# Substitutions in a minibinder against a DUF4143 protein

The target is a DUF4143 domain-containing protein from Eubacteriales.

Target sequence: MKSISIYTITRNQNIEQLQKLEHQLSGRDYFLKIREWELESMKALTAELETCMEDVYALRFFYSFQIPRLGKEFDLLQIKEDQIVNIELKSGVVSDEAICRQLLQNRYYLSVLGRTIHSYTYISSQNRLVRLTNHDHIAEADWDELCRALK

Starting binder: GNPYLAILKAFAILAQIFSDKEIVRMLKEIVKRKGIKNSKEFKKELKKRIEKAGKGDDEEEIKAFSEEEKARMYKILDEVFSDNQ

Backbone model:
Amino acid sequence: MKSISIYTITRNQNIEQLQKLEHQLSGRDYFLKIREWELESMKALTAELETCMEDVYALRFFYSFQIPRLGKEFDLLQIKEDQIVNIELKSGVVSDEAICRQLLQNRYYLSVLGRTIHSYTYISSQNRLVRLTNHDHIAEADWDELCRALK
Amino acid sequence: GNPYLAILKAFAILAQIFSDKEIVRMLKEIVKRKGIKNSKEFKKELKKRIEKAGKGDDEEEIKAFSEEEKARMYKILDEVFSDNQ
Repeated sequence: MKSISIYTITRNQNIEQLQKLEHQLSGRDYFLKIREWELESMKALTAELETCMEDVYALRFFYSFQIPRLGKEFDLLQIKEDQIVNIELKSGVVSDEAICRQLLQNRYYLSVLGRTIHSYTYISSQNRLVRLTNHDHIAEADWDELCRALK
Repeated sequence: GNPYLAILKAFAILAQIFSDKEIVRMLKEIVKRKGIKNSKEFKKELKKRIEKAGKGDDEEEIKAFSEEEKARMYKILDEVFSDNQ
């Protein structure tokens, strides 16, 4: 499975066209079902990143990264030699407790790779960015902080 | 931590992204970081756990591997532990 440019996913495509493009570019052997709310969340995330970094066109993510043997899925992963950035997407109301539980579970699975893990959730209905702290709590996150992690 | 489970989880993640050559390199790094001794006994036990994944309560965190996945894993593990030759 290959990472995909965030612009490839978000630039004004209908869902059916996006699913075909995602299949072609990711190399996954099945068509990923993409819901409209997921696409809208990606567009909103991209717009915010454009306010705090110049090279958004260069960002690549593993989108809807699935690990079938672990029964685990990640919405967005950026994997670099020394770090991993995980961004989970939410469109609606979700409790801070549920966000924290998901990010802790995600970090647990990713930690086997031995890289520094930066864990975020973006709630598009509230334009709210949160992160998992080293003390296993959710904190409000700064967009500049996320942009620096992604560079 | 269970060193066998760590290797199986790492493989499950890495197999989605990386080539066999890259997986061999990364698993060697994980083996070294975890202090896992390079031994025939460890490899034999690891292969047994691959066969039992998803089939017992002790291995419930990992679902069963397909025959293709097992064949790929065994080839990779033979290279990771090739210092035994």

The structures and the changes in binding described here are a model's predictions for each variant, and none is measured.

## Helix 1 and the long loop near target Tyr108

The first candidate carries K9L, and its predicted affinity is higher than that of the starting binder. Lys9, on binder helix 1, forms a hydrogen bond with target Tyr108. Leucine gives up that bond and settles against target Leu70, Tyr109 and Val112, a largely nonpolar patch that probably suits it better than a charged side chain. Elsewhere, binder Gln16 gains a hydrogen bond to the backbone of target Gln66, while the backbone of binder Ala64 loses one to target Arg69. This candidate becomes the reference, the design on which further substitutions are made and against which they are judged.

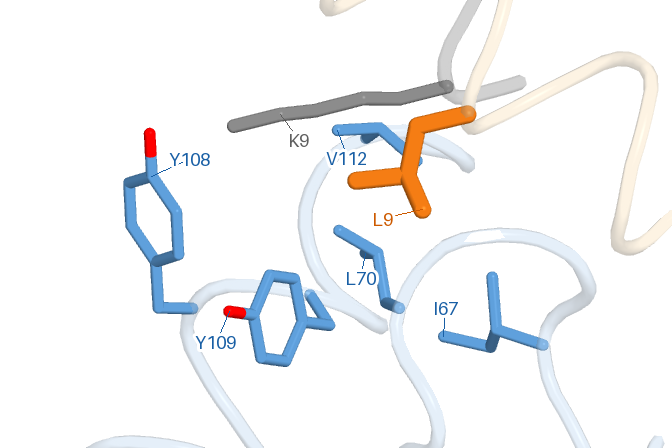
K9L beside target Leu70, Tyr108, Tyr109 and Val112, with the old side chain in gray, the new one in orange and target residues in blue. Each close-up shows one of several predicted models, with close polar atoms joined by dashes; the text follows the consensus of the predictions, so the two can differ.

E60V, in the binder's long loop, leaves predicted binding about the same. Glu60 has no consistent contact with the target here, and valine only grazes target Tyr108 and Tyr109. The Ala64 hydrogen bond returns, but the Gln16 bond to Gln66 goes, as does a contact between binder Ile13 and target Leu113. The reference keeps Glu60.

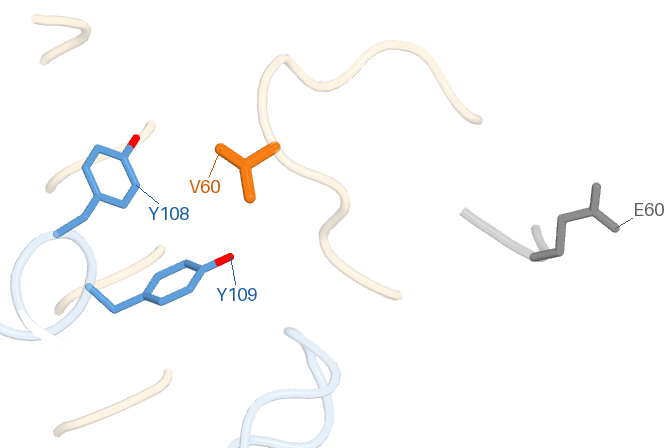
E60V near target Tyr108 and Tyr109, with the old binder superimposed on the new pose.

One residue earlier, E59I is predicted to be tolerated, with no real gain. Neither side chain engages the target, so the added hydrophobic surface has no partner. The Ala64 bond to Arg69 reappears here too, which suggests that it comes and goes with little consequence. Glu59 stays.

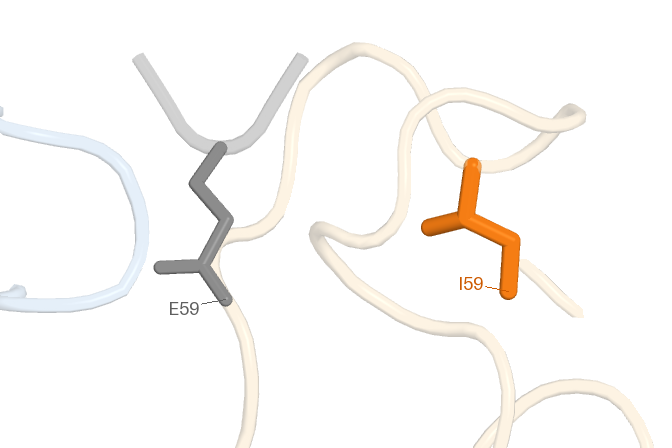
E59I, with the old binder superimposed on the new pose and no target residue near enough to show.

## Around target Val112 and Glu81

With A6S, on helix 1, predicted affinity is essentially unchanged. Alanine and serine are both small, and both just brush target Val112. On binder helix 2, Ile30 picks up a contact with target Leu113, and Arg33 loses its hydrogen bond to the Val112 backbone. The substitution is not kept.

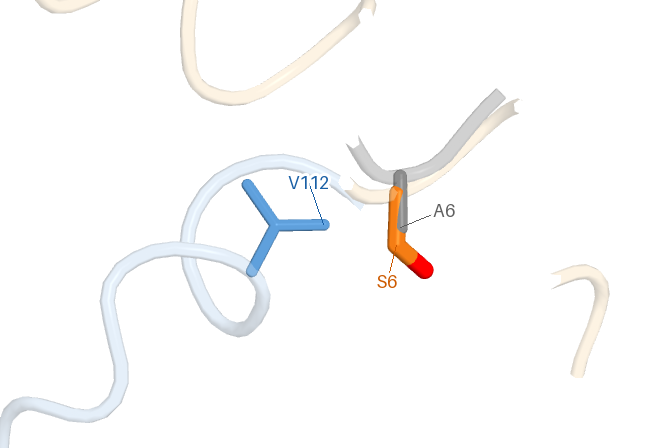
A6S next to target Val112.

R33Q is predicted to be advantageous. Arg33 reaches from helix 2 to the backbone of target Val112, whereas the shorter, neutral glutamine rests against target Gly114, in the loop just beyond. Binder Ile30 also comes into contact with Leu113. Helix 2 may sit more comfortably without the long, charged arginine. The Ile30 contact is unlikely to be the whole explanation, since A6S produces it with no benefit. Gln33 joins Leu9 in the reference.

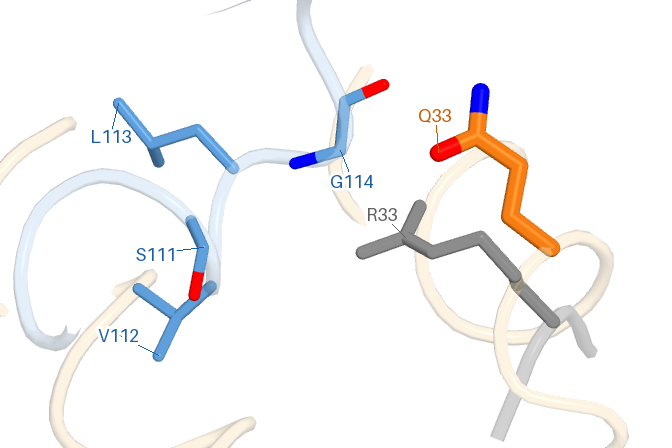
R33Q alongside target Ser111, Val112, Leu113 and Gly114.

Next door, K34M makes no appreciable difference to predicted binding. Lys34 lies against target Val112, and methionine, although more hydrophobic, finds no lasting contact. The lysine's contact therefore seems to contribute little, and the reference is unchanged.

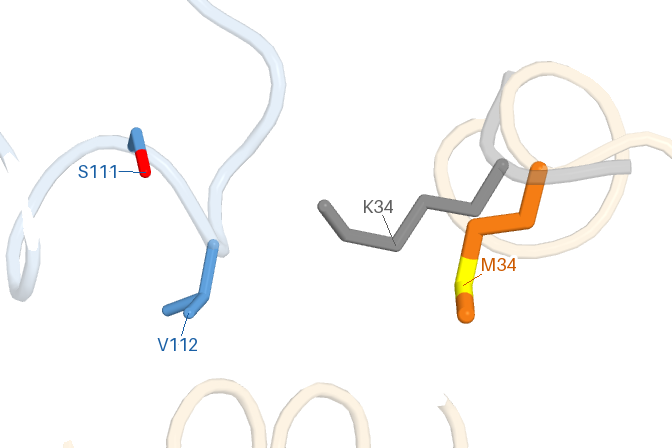
K34M near target Ser111 and Val112.

The candidate with R25G has about the same predicted affinity as the reference. Arg25, on helix 2, forms a salt bridge with target Glu81, which glycine removes entirely. Salt bridges on a protein's surface compete with water and often add little, and that may be the case here. With nothing gained, Arg25 remains.

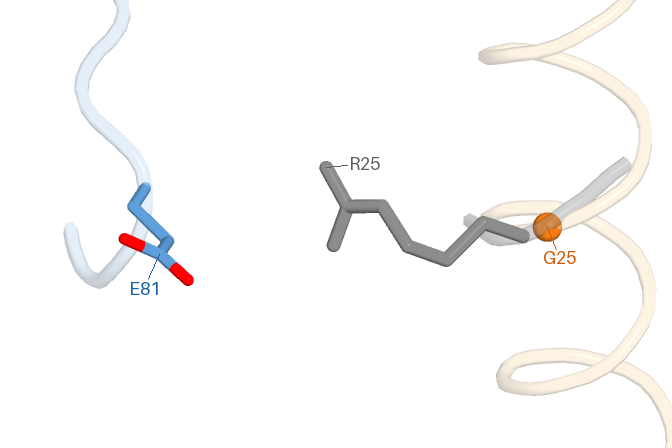
R25G opposite target Glu81.

Combining L9Q, R25E and I30V makes predicted binding far weaker. The model cannot place this binder with confidence, so only the old contacts can guide interpretation. Glutamine brings a polar group to the patch of target Leu70, Tyr109 and Val112. Glutamate puts a negative charge where Arg25 pairs with target Glu81, which could cost more than simply removing the salt bridge, and valine shortens the side chain that meets target Leu113. Any of these could contribute, and none is carried forward.

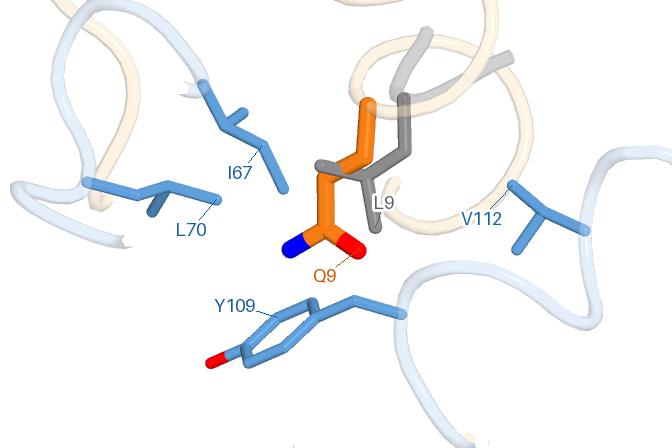
L9Q with target Ile67, Leu70, Tyr109 and Val112.

## Helix 1 and the target's Phe62 and Phe65

Predicted affinity is lower with Q16N. Gln16, late in helix 1, makes a backbone-to-backbone hydrogen bond with target Met1, lies against target Phe65 and Pro68, and bonds to the Gln66 backbone. Asparagine, one methylene shorter, keeps Met1 and Pro68 but loses Phe65 and Gln66. Binder Ile13 also slips off target Leu113, and binder Glu29 comes close to the like-charged target Glu81. E60V sheds the Gln66 and Leu113 contacts at no evident cost, so the lost reach to Phe65 is a plausible cause. The reference retains Gln16.

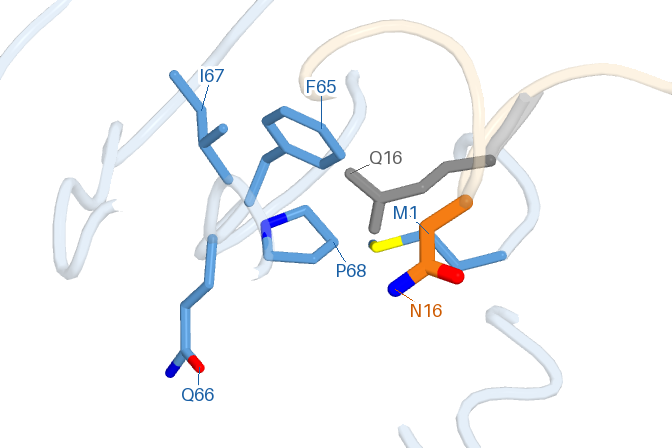
Q16N among target Met1, Phe65, Gln66, Ile67 and Pro68.

A12I, Q16E and I17L together give stronger predicted binding. Ala12 only skims target Ile67 and Pro68, while the larger isoleucine makes firm contact with Pro68. Glu16 is as long as glutamine and keeps the Met1 backbone bond and the contacts with Phe65 and Pro68, though not the bond to Gln66. Leu17, like isoleucine, meets target Phe62 and Phe65, and it adds Met1. Just past the helix, binder Phe18 now lies against target Phe62 and Ile79.

The likely benefit is fuller coverage of this hydrophobic surface, although no one substitution can be credited. The result also fits the idea that position 16 needs length more than it needs the Gln66 bond. All three enter the reference.

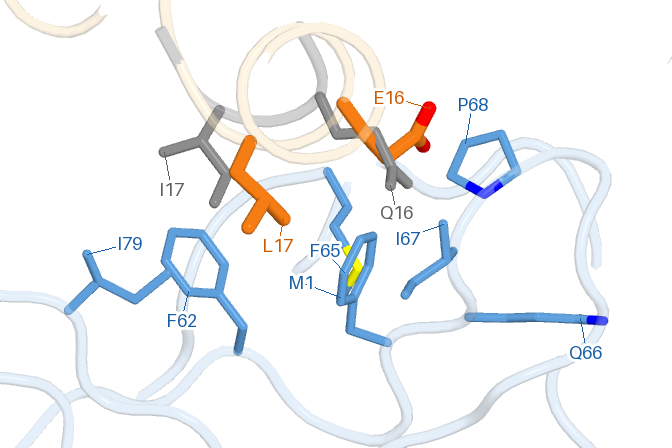
Q16E and I17L against target Met1, Phe62, Phe65, Pro68 and Ile79.

The combination of L9R, L17I and K32E is predicted to be severely damaging. The binder shifts on the target: position 9, whose leucine contacts Val112 in the current reference, now places an arginine against target Phe65. Ile17 has no stable contact, binder Phe18 leaves Phe62, and binder Gln33 loses both its packing and a hydrogen bond at Gly114. Position 32, on helix 2, is off the interface with either charge. Earlier references accommodate Ile17, so the bulky, charged arginine is a reasonable suspect, but it is not tested alone. The reference stands.

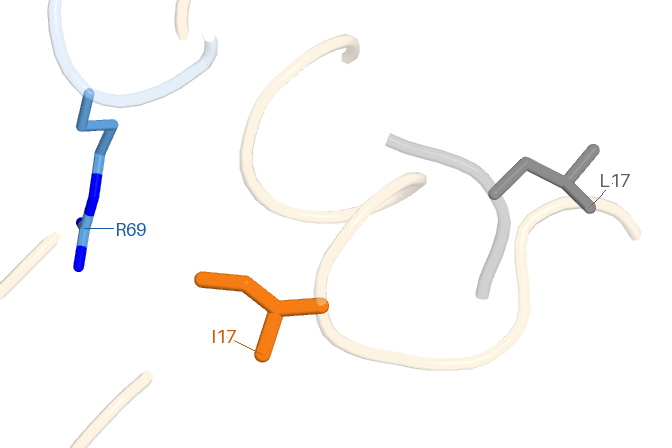
L17I with target Arg69, the old binder superimposed on the new pose.

For A10I, L14V and L17M, predicted affinity is much lower, and no reliable binding mode emerges. In the reference, Ala10 sits against target Val112, Leu14 against Leu113, and Leu17 against Met1, Phe62 and Phe65. Isoleucine may crowd the first site, valine may fall short of the second, and flexible methionine may fit the third less well. These effects cannot be separated, but all three residues are still hydrophobic, which suggests that shape matters on this face. The candidate is set aside.

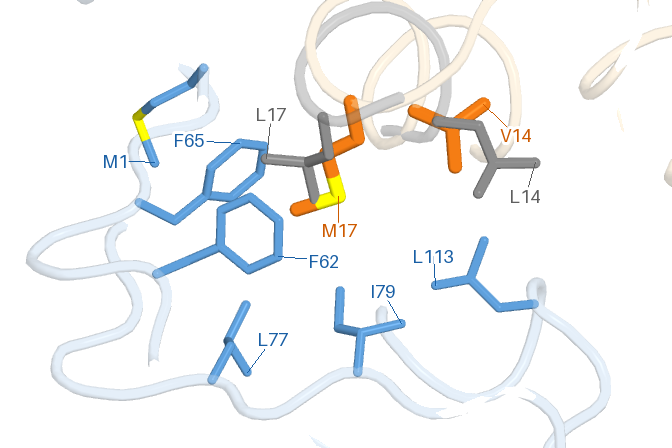
L17M and L14V with target Met1, Phe62, Phe65, Ile79 and Leu113.

## Helix 3, the long loop and the N-terminus

K48E reverses a charge on helix 3 and is predicted to be neutral for binding. Neither lysine nor glutamate makes a persistent contact with the target, so the reversal has no obvious partner to affect. Lys48 is retained.

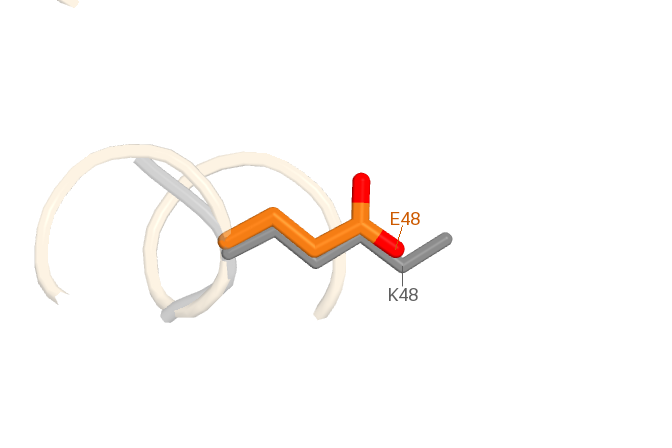
K48E, with no target residue close enough to draw.

Predicted binding also holds level with D58L. This loop position stays clear of the target as either aspartate or leucine. The Ala64 hydrogen bond to target Arg69, present again in the current reference, drops out without a noticeable penalty. The leucine is not adopted.

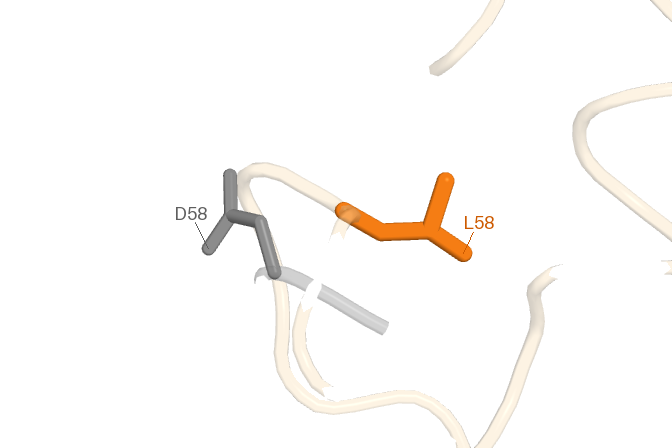
D58L, shown without target residues because none is nearby.

K52E, a turn along helix 3 from Lys48, is predicted to be tolerated but no better. This position has no regular partner on the target either, which fits the indifference to its charge. The reference keeps its lysine.

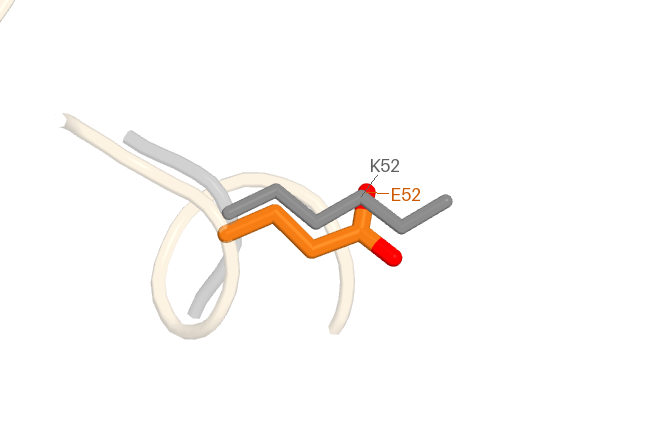
K52E, with no target residue within drawing range.

At the binder's N-terminus, G1N leaves predicted affinity where it is. Glycine makes no sustained contact with the target, and the added amide of asparagine finds none. Gly1 stays.

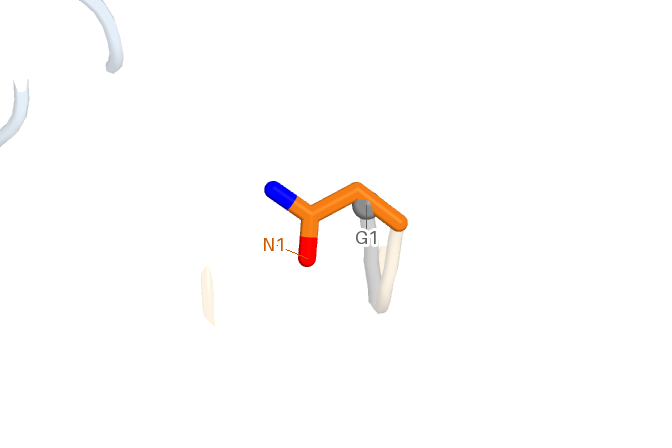
G1N, with no target residue close enough to appear.

## Along helix 1 to Phe18

Predicted binding is much weaker when L14V, L17P and F18L are introduced together. The model finds no convincing placement for this candidate. Valine shortens the side chain facing target Leu113, and leucine replaces the aromatic ring that meets target Phe62 and Ile79. Proline replaces the leucine lying on Met1, Phe62 and Phe65, and because it lacks a backbone NH, it may also distort the end of helix 1. L14V is common to this candidate and the one carrying L17M, but without a test on its own it remains only a suspect. None of the three is kept.

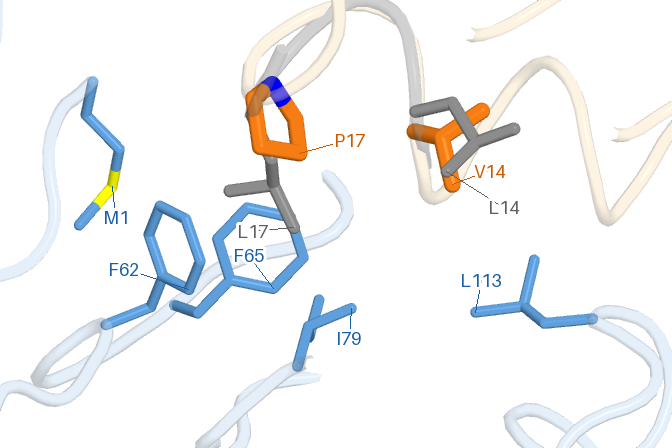
L17P and L14V facing target Met1, Phe62, Phe65, Ile79 and Leu113.

F11L, in the middle of helix 1, gives higher predicted affinity. Neither phenylalanine nor leucine has a consistent contact with the target, so direct contacts do not explain the gain. The changes appear in the long loop, where binder Glu60 gains a hydrogen bond to target Tyr109 and binder Lys63 gains a backbone-to-backbone bond with target Arg69. The smaller side chain may alter the binder's internal packing and let the loop settle differently. Leu11 is carried forward.

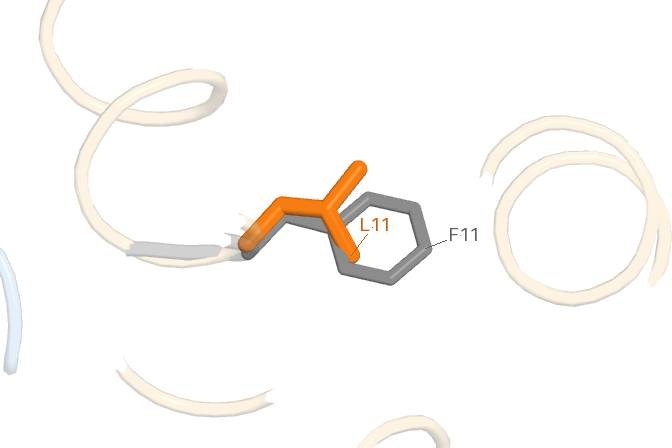
F11L, with no target residue near enough to include.

## The resulting interface

The best design carries K9L, F11L, A12I, Q16E, I17L and R33Q. Its predicted binding is far stronger than that of the starting binder, and its interface is modelled with confidence.

Final binder: GNPYLAILLALIILAELFSDKEIVRMLKEIVKQKGIKNSKEFKKELKKRIEKAGKGDDEEEIKAFSEEEKARMYKILDEVFSDNQ

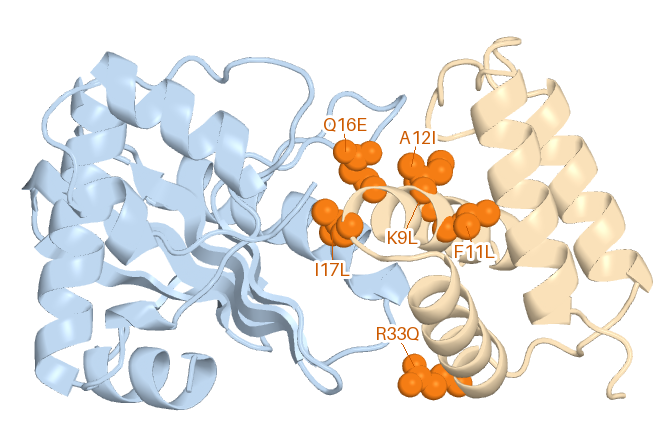
The whole final complex, with the target in pale blue, the binder in pale orange and side chains that differ from the start as orange spheres.

## What this target wants from a binder

The predictions favor a closely fitted, hydrophobic helix 1. Toward one end, binder Leu9 and the small Ala10 meet target Val112, and Leu14 meets Leu113. In the middle, Ile12 covers target Pro68, and Ile13 contacts target Phe65, Ile67 and Leu113. At the other end, Leu17 and the aromatic Phe18 cover the patch formed by target Met1, Phe62, Phe65 and Ile79. Position 16 bonds to Met1 through its backbone and appears to need a side chain long enough to reach target Phe65, such as glutamine or glutamate. The preferences at positions 10, 12, 14, 17 and 18 rest on combined substitutions, and position 13 is never varied.

Around this core, Ile30 on helix 2 supports the contact with target Leu113. The predictions prefer glutamine to arginine at position 33 and leucine to phenylalanine at position 11, though neither is a steady contact in the final model. Polar contacts line the edges: binder Glu60 bonds to target Tyr108 and Tyr109, while binder Lys63, Ala64, Phe65 and Glu69 gather around target Arg69. The Arg25 salt bridge and the Glu60 side chain each look dispensable in the earlier designs where they are tested.

The predictions argue against shortening position 16 and against a charged or polar residue at position 9. More tentatively, they disfavor extra bulk at 10, smaller side chains at 14 and 18, proline at 17, and a negative charge at 25 opposite target Glu81. The substitutions tried on helix 3, at the N-terminus and at loop positions 58 and 59 bring no predicted benefit.